# Questions for a nanobody facing a thermonuclease family protein

The target is a thermonuclease family protein from Algoriphagus, possibly one domain of it.

Target sequence: MKRTVLILFFFGLSFYSYSQERHGPYKISKFVDGDTFWIKGENGKAIKIRLTGVDTPEVEWKGLTSEEPFGKEASEFVKKFLKGKKVLLEYDIQRYDRFGRTLAYVYLEDSAFLNAHLLEVGLAQVATFPPNVKYVELFTEIQKKAREEGIGMWR

The binder is a nanobody, and each chain is numbered straight along the sequence shown.

Starting nanobody, our first template: EVQLVESGGGLVQPGGSLRLSCAASGVDLNGGGVGWFRQAPGKGREFVATHRPGEPGYRTNYADSVKGRFTISRDNAGNSVYLQMNSLRAEDTAVYYCLFRGDYLTEDGPIKYYWGQGTQVTVSS

This is the structural model for those sequences.
């Protein structure tokens, strides 16, 4: 059940998050790795997405480097999770990083939460950097469970 | 046109140091992955070091054979990549290549990899 916190908010002291504003849906145009992919944004402009709050293991570069453990698994998981589907983006306070990537929480149209699901299956670690802290408590709890249960990279 | 030009190679004694440079033109290295690779005579090209966008900053990886001895870095203002090589050994003798991984340059289609021409490093008494 979503809460919309209307305008009550000139209290100035509480930034009531309108956290449920989601942008999209958008088509995926290119997969890069487990936490990075491209979409076709507004007016067909390609936009590079970096999943906010999580970090997946690195993939190999065209067979030239060693991958980190579970890098291929995370990348393939995201490809399968997103294949043939459109995504909705939710932003935190800082929308762009210093590399020009769009920082987003990513959902499927059925509300499946990609960032959280990667943590649930042990294919990502929590990576929280202020001011983007909206889901730090949720993500920390999910990772704790995956770690205690020895799921994915926590084996 | 994307060009990567390596320099700083040469002949050095075992235990010595060299600093390799890679100057990029036709592309902004910021936001992309960079790396150093090497090829010894009769061998395939092998990974040495990579430096890529991560969180909060860059993510760095090294081949086990060079870890603790080599340091990759970049200067985005100068659009250049460096490899500081310390405690050099005979087995480090190779042609060293700079690599740029330009996934943001090809928003559609496969990730592009751009190579420099190479610089020779020879570690010999």
């Amino acid at each position: 059940m979503k809460r919309t916190v209307l305008i009550l908010f000139f209290f100035g002291l509480s930034f009531y998050s309108y956290s449920q504003e989601r942008h999209g849906p958008y088509k995926i145009s290119k997969f890069v790795d487990g936490d990075t992919f491209w979409i076709k944004g507004e007016n067909g402009k390609a936009i590079k997405i970096r999943l906010t709050g999580v970090d997946t293991p690195e993939v190999e570069w065209k067979g030239l480097t060693s991958e980190e453990p579970f890098g291929k698994e995370a990348s393939e998981f995201v490809k399968k999770f997103l294949k043939g589907k459109k995504v909705l983006l939710e932003y935190d306070i800082q929308r762009y990083d210093r590399f020009g990537r769009t920082l987003a929480y990513v959902y499927l149209e059925d509300s499946a939460f990609l960032n959280a699901h990667l943590l649930e299956v042990g294919l990502a670690q929590v990576a929280t950097f202020p001011p983007n802290v909206k889901y730090v408590e949720l993500f920390t709890e999910i990772q704790k469970k995956a770690r205690e249960e020895g799921i994915g990279m926590w084996r | 046109e994307v060009q990567l030009v390596e320099s700083g190679g040469g002949l050095v004694q075992p235990g010595g140091s060299l600093r390799l440079s890679c100057a990029a033109s036709g592309v902004d290295l910021n936001g992309g992955g960079v790396g150093w690779f090497r090829q010894a005579p009769g061998k395939g090209r092998e990974f040495v070091a990579t430096h890529r966008p991560g969180e909060p900053g860059y993510r760095t990886n090294y081949a086990d054979s060079v870890k603790g001895r080599f340091t990759i870095s970049r200067d985005n203002a100068g659009n250049s990549v460096y490899l500081q090589m310390n405690s050099l050994r005979a087995e480090d003798t190779a042609v060293y290549y700079c690599l740029f991984r330009g996934d943001y340059l090809t928003e559609d289609g496969p990730i592009k990899y751009y190579w420099g021409q190479g610089t020779q490093v020879t570690v010999s008494s």

Every structure and every binding outcome discussed here is computed by a structure prediction model; none has been measured at the bench.

## E to Q at position 55

E55 sits in the binder's CDR2. It packs on the target's R50 and F129 and forms a salt bridge with the target's R101, but it also lies close to a like charge, the target's D97. Would E to Q at position 55 help or hurt the interaction with the target?

Help, according to the prediction, and plainly. Q55 still packs on R50 and F129, and it now hydrogen-bonds to R50. The salt bridge is gone, but so is the negative charge facing D97, and relief from that repulsion is a likely reason. The mutant becomes the template.

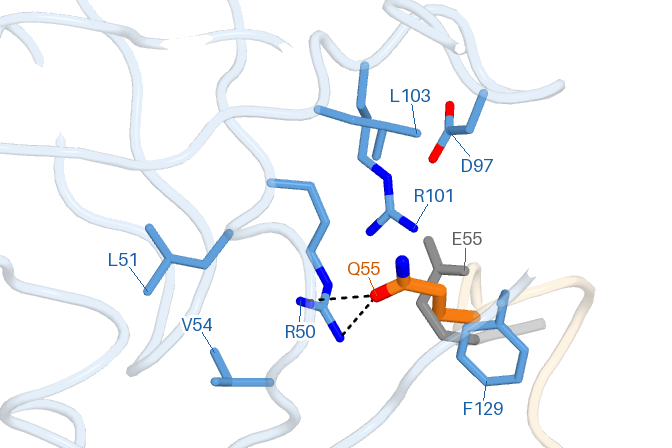
E to Q at position 55 in close-up, old side chain gray, new one orange, and target residues including R50, D97, R101 and F129 in blue. Throughout, dashed lines are the polar contacts of just the one model drawn; the text goes by what most predictions agree on, which may be fewer bonds.

## E to Q at position 107

Now to CDR3. E107 makes a salt bridge with the target's K40, packs on its A46, and hydrogen-bonds through its own backbone to S29. If we are choosing which designs to keep, should we expect the E to Q mutant at position 107 to bind worse than the template?

No, about the same is the prediction, so the template stays. Q107 keeps the backbone bond and the packing on A46 and gives up only the salt bridge. Perhaps that charge pair contributes little here; small contact changes elsewhere in CDR3 go both ways.

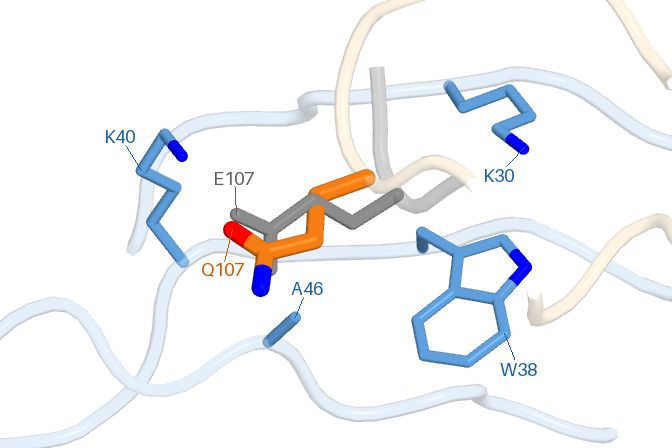
E to Q at position 107, with the target's K30, W38, K40 and A46 drawn.

## R to Y at position 52

R52, in CDR2, packs on the target's E58 and W61 and forms a salt bridge with E58. Does R to Y at position 52 tend to improve or spoil binding to the target?

It seems to do neither, as far as the model can tell, and the template is unchanged. Y52 still packs on both E58 and W61, without the salt bridge. The binder's R59 also loses its contacts with E58. An aromatic ring is at home against a tryptophan, which may make up for the lost charge pairing.

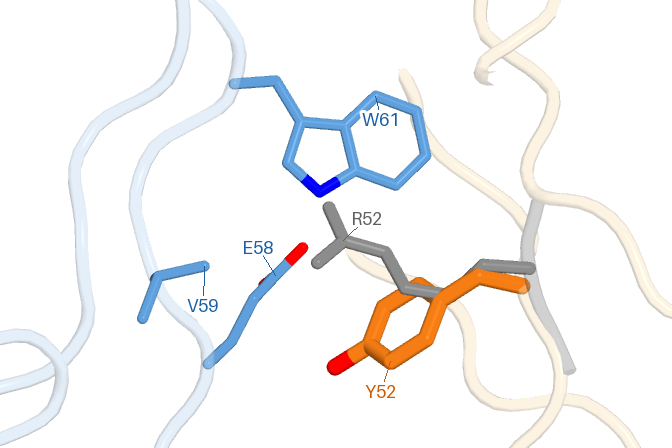
R to Y at position 52, with the target's E58, V59 and W61 drawn.

## Q to K at position 55, with Y to N at position 113

Here two mutations arrive together. Q55 hydrogen-bonds to the target's R50 and packs on R50 and F129; Y113, in CDR3, packs on the target's W61 and K62. How would you rate Q to K at position 55 plus Y to N at position 113 as a modification to the binder?

Harmful, most likely, and by a large margin in the prediction. The template stays. The model no longer settles on a reliable placement for the binder, so there are no new contacts to read. K55 would bring positive charge towards R50, and N113 would remove an aromatic ring; either could hurt, and this mutant cannot divide the blame.

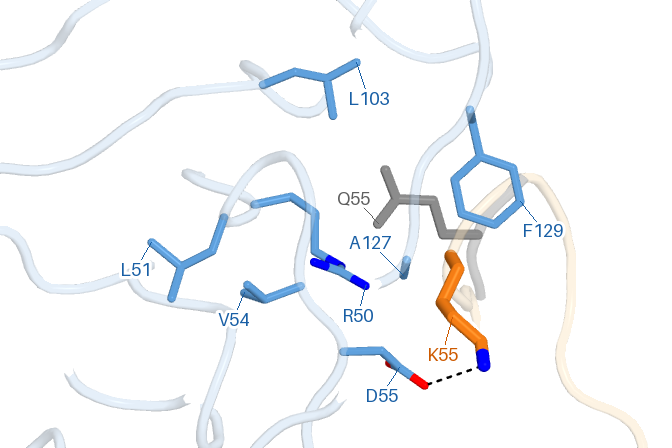
Q to K at position 55, with target residues including R50, D55, L103 and F129 drawn.

## R to Q at position 52

Back to R52, with its packing on the target's E58 and W61 and its salt bridge with E58. Would R to Q at position 52 help or hurt?

Neither, really: predicted binding is about level with the template, which we keep. Q52 packs on W61 but no longer engages E58. Tyrosine gave the same verdict at this position, so contact with W61, the feature all three residues share, may be what counts most.

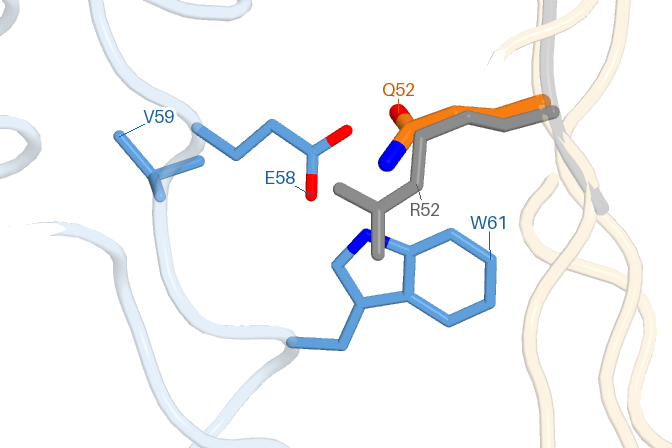
R to Q at position 52, with the target's E58, V59 and W61 drawn.

## N to D at position 30, with G to E at position 57

N30 in CDR1 and G57 in CDR2 both sit beside the target's R98 and F99, making only marginal contact. Should the mutant carrying N to D at position 30 and G to E at position 57 bind worse than the template?

No, about the same, by the model's estimate, and the template remains. Yet D30 and E57 each form a salt bridge with R98. Two new charge pairs with no predicted gain is a useful warning: an added contact is not automatically added affinity. The contacts don't tell us why these fail to pay.

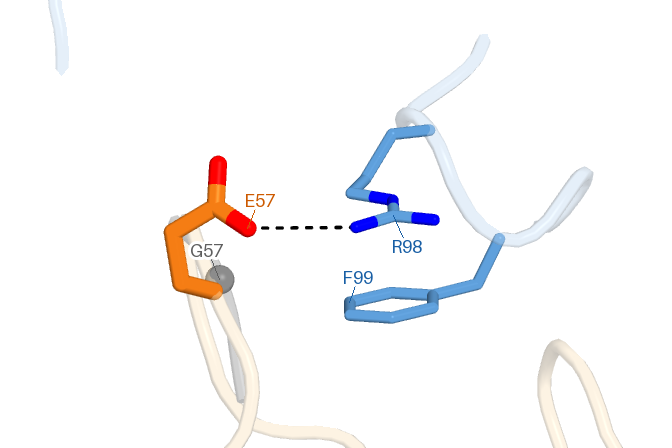
G to E at position 57, with the target's R98 and F99 drawn.

## G to T at position 54

G54 lies in CDR2 and hydrogen-bonds through its backbone to the target's R101. Does G to T at position 54 tend to improve or spoil binding?

It tends to spoil it, the prediction says, and the template holds. T54 keeps that same backbone bond, so the loss lies elsewhere: Q55 no longer bonds to R50, and the backbones of D103 and G109 let go of the target's K30. A new salt bridge from the binder's R59 to the target's E68 doesn't compensate. The added bulk of threonine may be disturbing a tight spot.

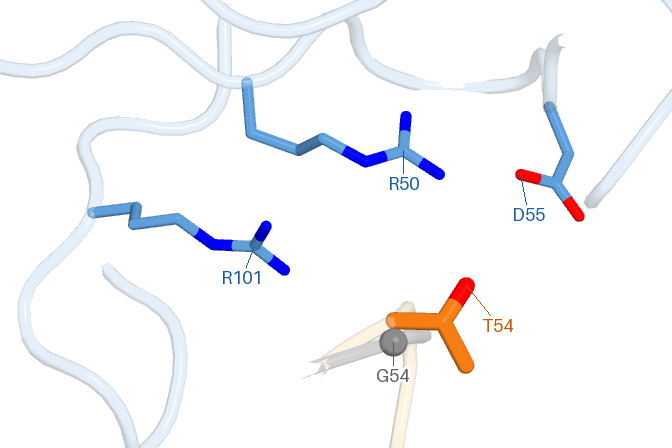
G to T at position 54, with the target's R50, D55 and R101 drawn.

## G to R at position 109

G109, in CDR3, offers a backbone hydrogen bond to the target's K30. Rate G to R at position 109 as a modification to the binder's binding.

Harmful, most likely: the mutant is predicted to bind worse, and the template is kept. R109 makes the very same backbone bond, and no other contact is seen to change. The contacts, then, do not explain this result, and we should leave it at that.

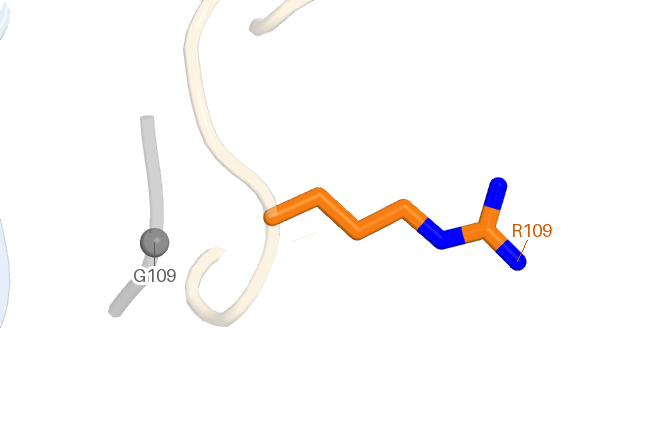
G to R at position 109, where no target residue is close enough to be drawn.

## Y to L at position 104, with D to E at position 108

Two neighbours in CDR3 change at once. Y104 packs on the target's W38, and D108 packs on its S29. Would Y to L at position 104 with D to E at position 108 help or hurt the interaction?

Neither, really, in the model's view; the template stands. L104 turns up against the target's K48 and R101 instead of W38, while E108 forms a salt bridge with K40. Meanwhile the binder's D103 loses its bonds to K30 and K48, and T106 loses its side-chain bond to K30. Gains and losses may simply offset each other.

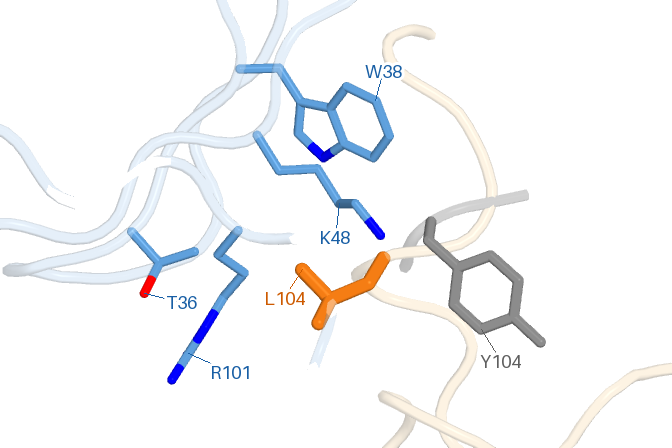
Y to L at position 104, with the target's T36, W38, K48 and R101 drawn.

## R to N at position 59

R59, in CDR2, forms salt bridges with two acids of the target, D55 and E58, and packs on E58. Should we expect the R to N mutant at position 59 to bind worse than the template?

Yes, far worse, if the prediction holds, so the template is retained. The model finds no dependable placement for this mutant, and no contacts can be listed for N59. Asparagine is shorter and carries no charge, so it cannot replace those salt bridges, which is the likely reason.

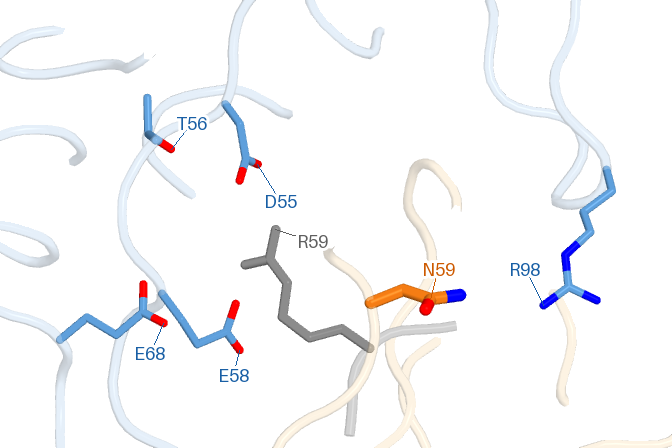
R to N at position 59, with target residues including D55, E58, E68 and R98 drawn.

## Y to R at position 113

Y113 comes up again, now on its own, with its packing on the target's W61 and K62. Does Y to R at position 113 tend to improve or spoil binding?

It tends to spoil it, by the model's reckoning, and we keep the template. R113 still packs on K62 but loses W61. Hydrogen bonds from Q55, D103 and T106 to the target also disappear, while E107 gains packing on S29. The missing aromatic contact with W61 is the simplest explanation, and placing a positive charge beside K62 may add to the trouble.

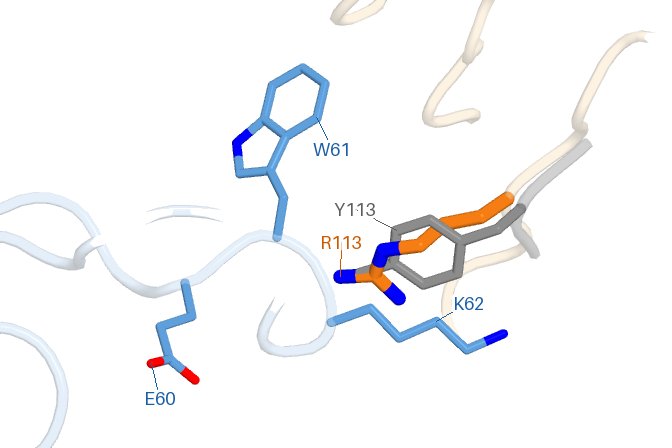
Y to R at position 113, with the target's E60, W61 and K62 drawn.

## G to L at position 57

G57 in CDR2 makes only slight contact with the target's R98 and F99. Rate G to L at position 57 as a modification to the binder.

Harmful, most likely, and the predicted loss is large. The template stays. Once more the model cannot place the binder with confidence, so the contacts offer no explanation. Glutamate was tolerated here alongside D30, so size alone is a poor culprit; an oily side chain beside the charged R98 may be the poorer match.

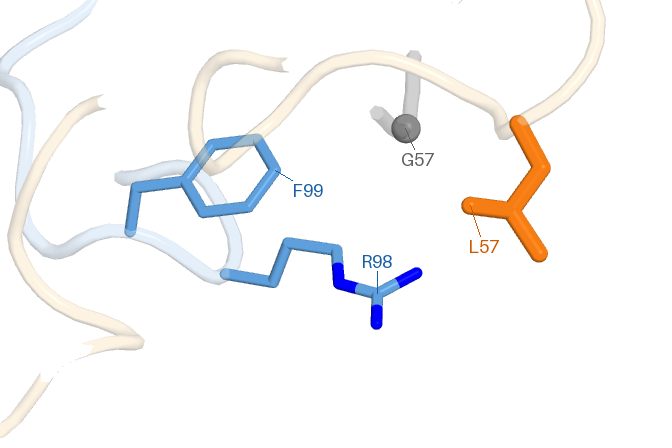
G to L at position 57, with the mutant laid onto the earlier design's pose and the target's R98 and F99 drawn.

## Y to S at position 113

Suppose Y113, which packs on the target's W61 and K62, is cut down to a small polar residue. Would Y to S at position 113 help or hurt?

Hurt, the model predicts, so the template is unchanged. S113 has no lasting contact with the target. E107 picks up new contacts with S29 and K40, but D103 loses its backbone bond to K30 and Y104 comes off W38. Serine is too small to replace the aromatic surface, an inference that also suits the arginine result.

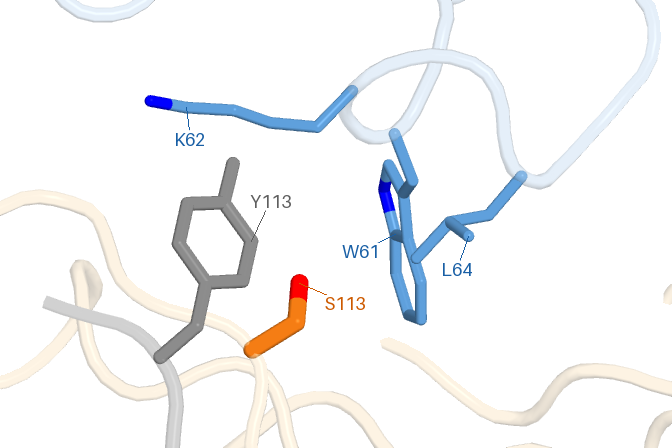
Y to S at position 113, with the target's W61, K62 and L64 drawn.

## V to M at position 34, with Q to Y at position 55

V34, in CDR1, only grazes the target's W61. Q55 hydrogen-bonds to R50 and packs on R50 and F129. Should the mutant with V to M at position 34 and Q to Y at position 55 bind worse than the template?

No, it should bind better, on the model's evidence, and it becomes the new template. M34 grazes W61 just as valine did. Y55 packs on R50, L103, A127 and F129, and its side chain hydrogen-bonds to the backbone of the target's G53. D103 and T106 each lose a bond to K30. The broad aromatic ring probably helps by covering more of the target, though methionine's share remains untested.

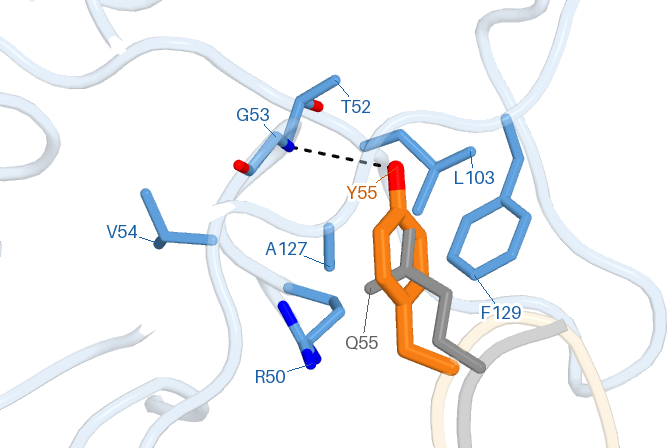
Q to Y at position 55, with target residues including R50, G53, L103, A127 and F129 drawn.

## Y to L at position 55, with T to I at position 106

Y55 now has that wide packing and its bond to G53, while T106 in CDR3 hydrogen-bonds through its backbone to the target's K30. Does Y to L at position 55 with T to I at position 106 tend to improve or spoil binding?

It tends to spoil it, in the prediction, and the template stays. L55 keeps R50 and F129 but loses L103, A127 and the bond to G53. I106 packs on A46 but gives up the bond to K30, and E107 leaves W38 and A46. Leucine has neither the ring nor the polar group of tyrosine, a plausible cause, but the two mutations cannot be separated.

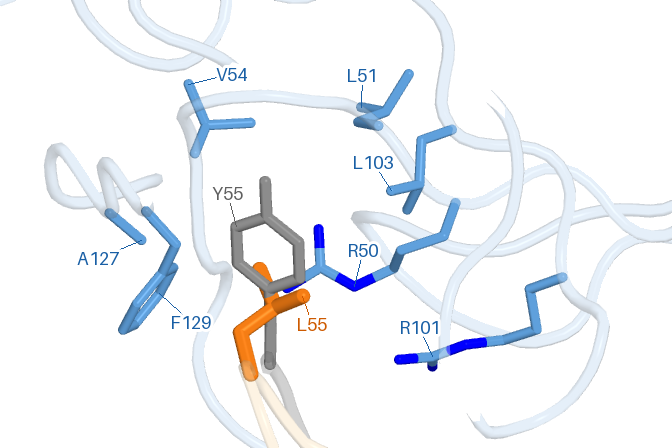
Y to L at position 55, with target residues including R50, L103, A127 and F129 drawn.

## Y to G at position 55, with G to E at position 109

This mutant removes the Y55 side chain, with all its packing and its bond to G53, and gives G109, which barely reaches the target's K30, an acid. Rate Y to G at position 55 with G to E at position 109.

Harmful, most likely: predicted binding is worse, and the template is kept. G55 manages only a backbone hydrogen bond to the target's R101. E109 does no more with K30 than glycine did, and R59 gains a salt bridge with E68. Losing the tyrosine's contacts is the likelier cause, though E109 could also contribute.

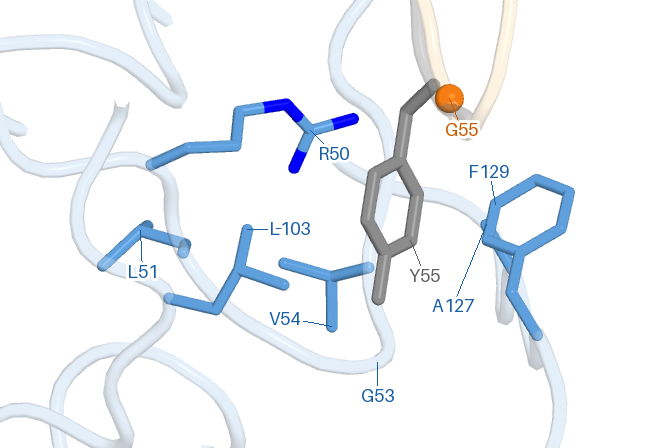
Y to G at position 55, with target residues including R50, G53, L103, A127 and F129 drawn.

## G to D at position 33

G33, in CDR1, scarcely meets the target's W61. Would G to D at position 33 help or hurt the interaction with the target?

Help, the model says, and plainly; this mutant becomes the template. D33 packs on W61. Elsewhere, the binder's N61 hydrogen-bonds to the target's E58 and D103 regains its backbone bond to K30, while R59 loses packing on E58 and E107 leaves W38. A likely reason is that aspartate has a side chain to set against W61, where glycine has none.

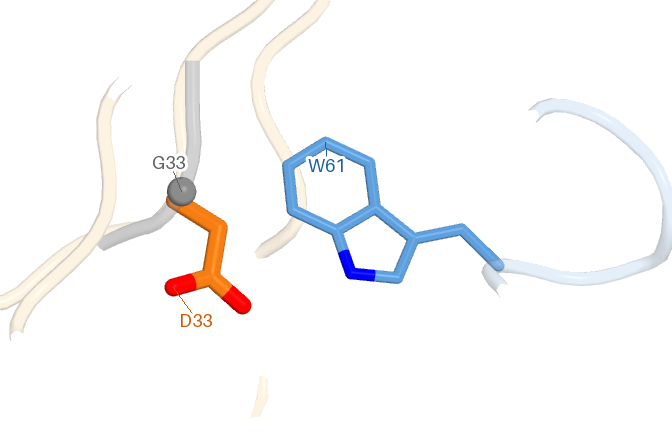
G to D at position 33, with the target's W61 drawn.

## The best design, and what this target wants

The best design overall carries D33, M34 and Y55, and is predicted to bind far better than the starting nanobody, with moderate confidence in its interface.

Final nanobody: EVQLVESGGGLVQPGGSLRLSCAASGVDLNGGDMGWFRQAPGKGREFVATHRPGYPGYRTNYADSVKGRFTISRDNAGNSVYLQMNSLRAEDTAVYYCLFRGDYLTEDGPIKYYWGQGTQVTVSS

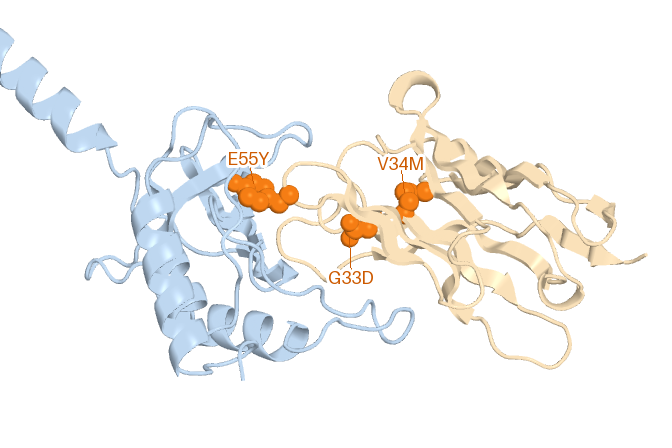
The whole final complex, target pale blue and binder pale orange, with the side chains that differ from the start shown as orange spheres.

What do the predictions favor? First, a broad aromatic at position 55, set against the target's R50, A127 and F129. Glutamine beats glutamate there, and tyrosine does better still, though it arrived with M34. Lysine, leucine and glycine all fared worse, each in company with another mutation.

Second, good cover for the target's W61. Tyrosine is favored at position 113, since arginine and serine each lose ground alone. Aspartate is favored over glycine at position 33. Position 52 is more forgiving: arginine, tyrosine and glutamine come out level, although in the final model R52 pairs with the target's own D33 and E58.

Third, a positive charge at position 59 to meet the target's acids. In the final model R59 bridges D55, and asparagine there is predicted to be very costly.

Glycine is the safer choice at positions 54 and 109, and leucine is best avoided at 57. Along CDR3, position 107 accepts glutamine, and the paired changes at 104 and 108 are tolerated together. Finally, don't count contacts and call it affinity: the new salt bridges to R98 brought no predicted gain.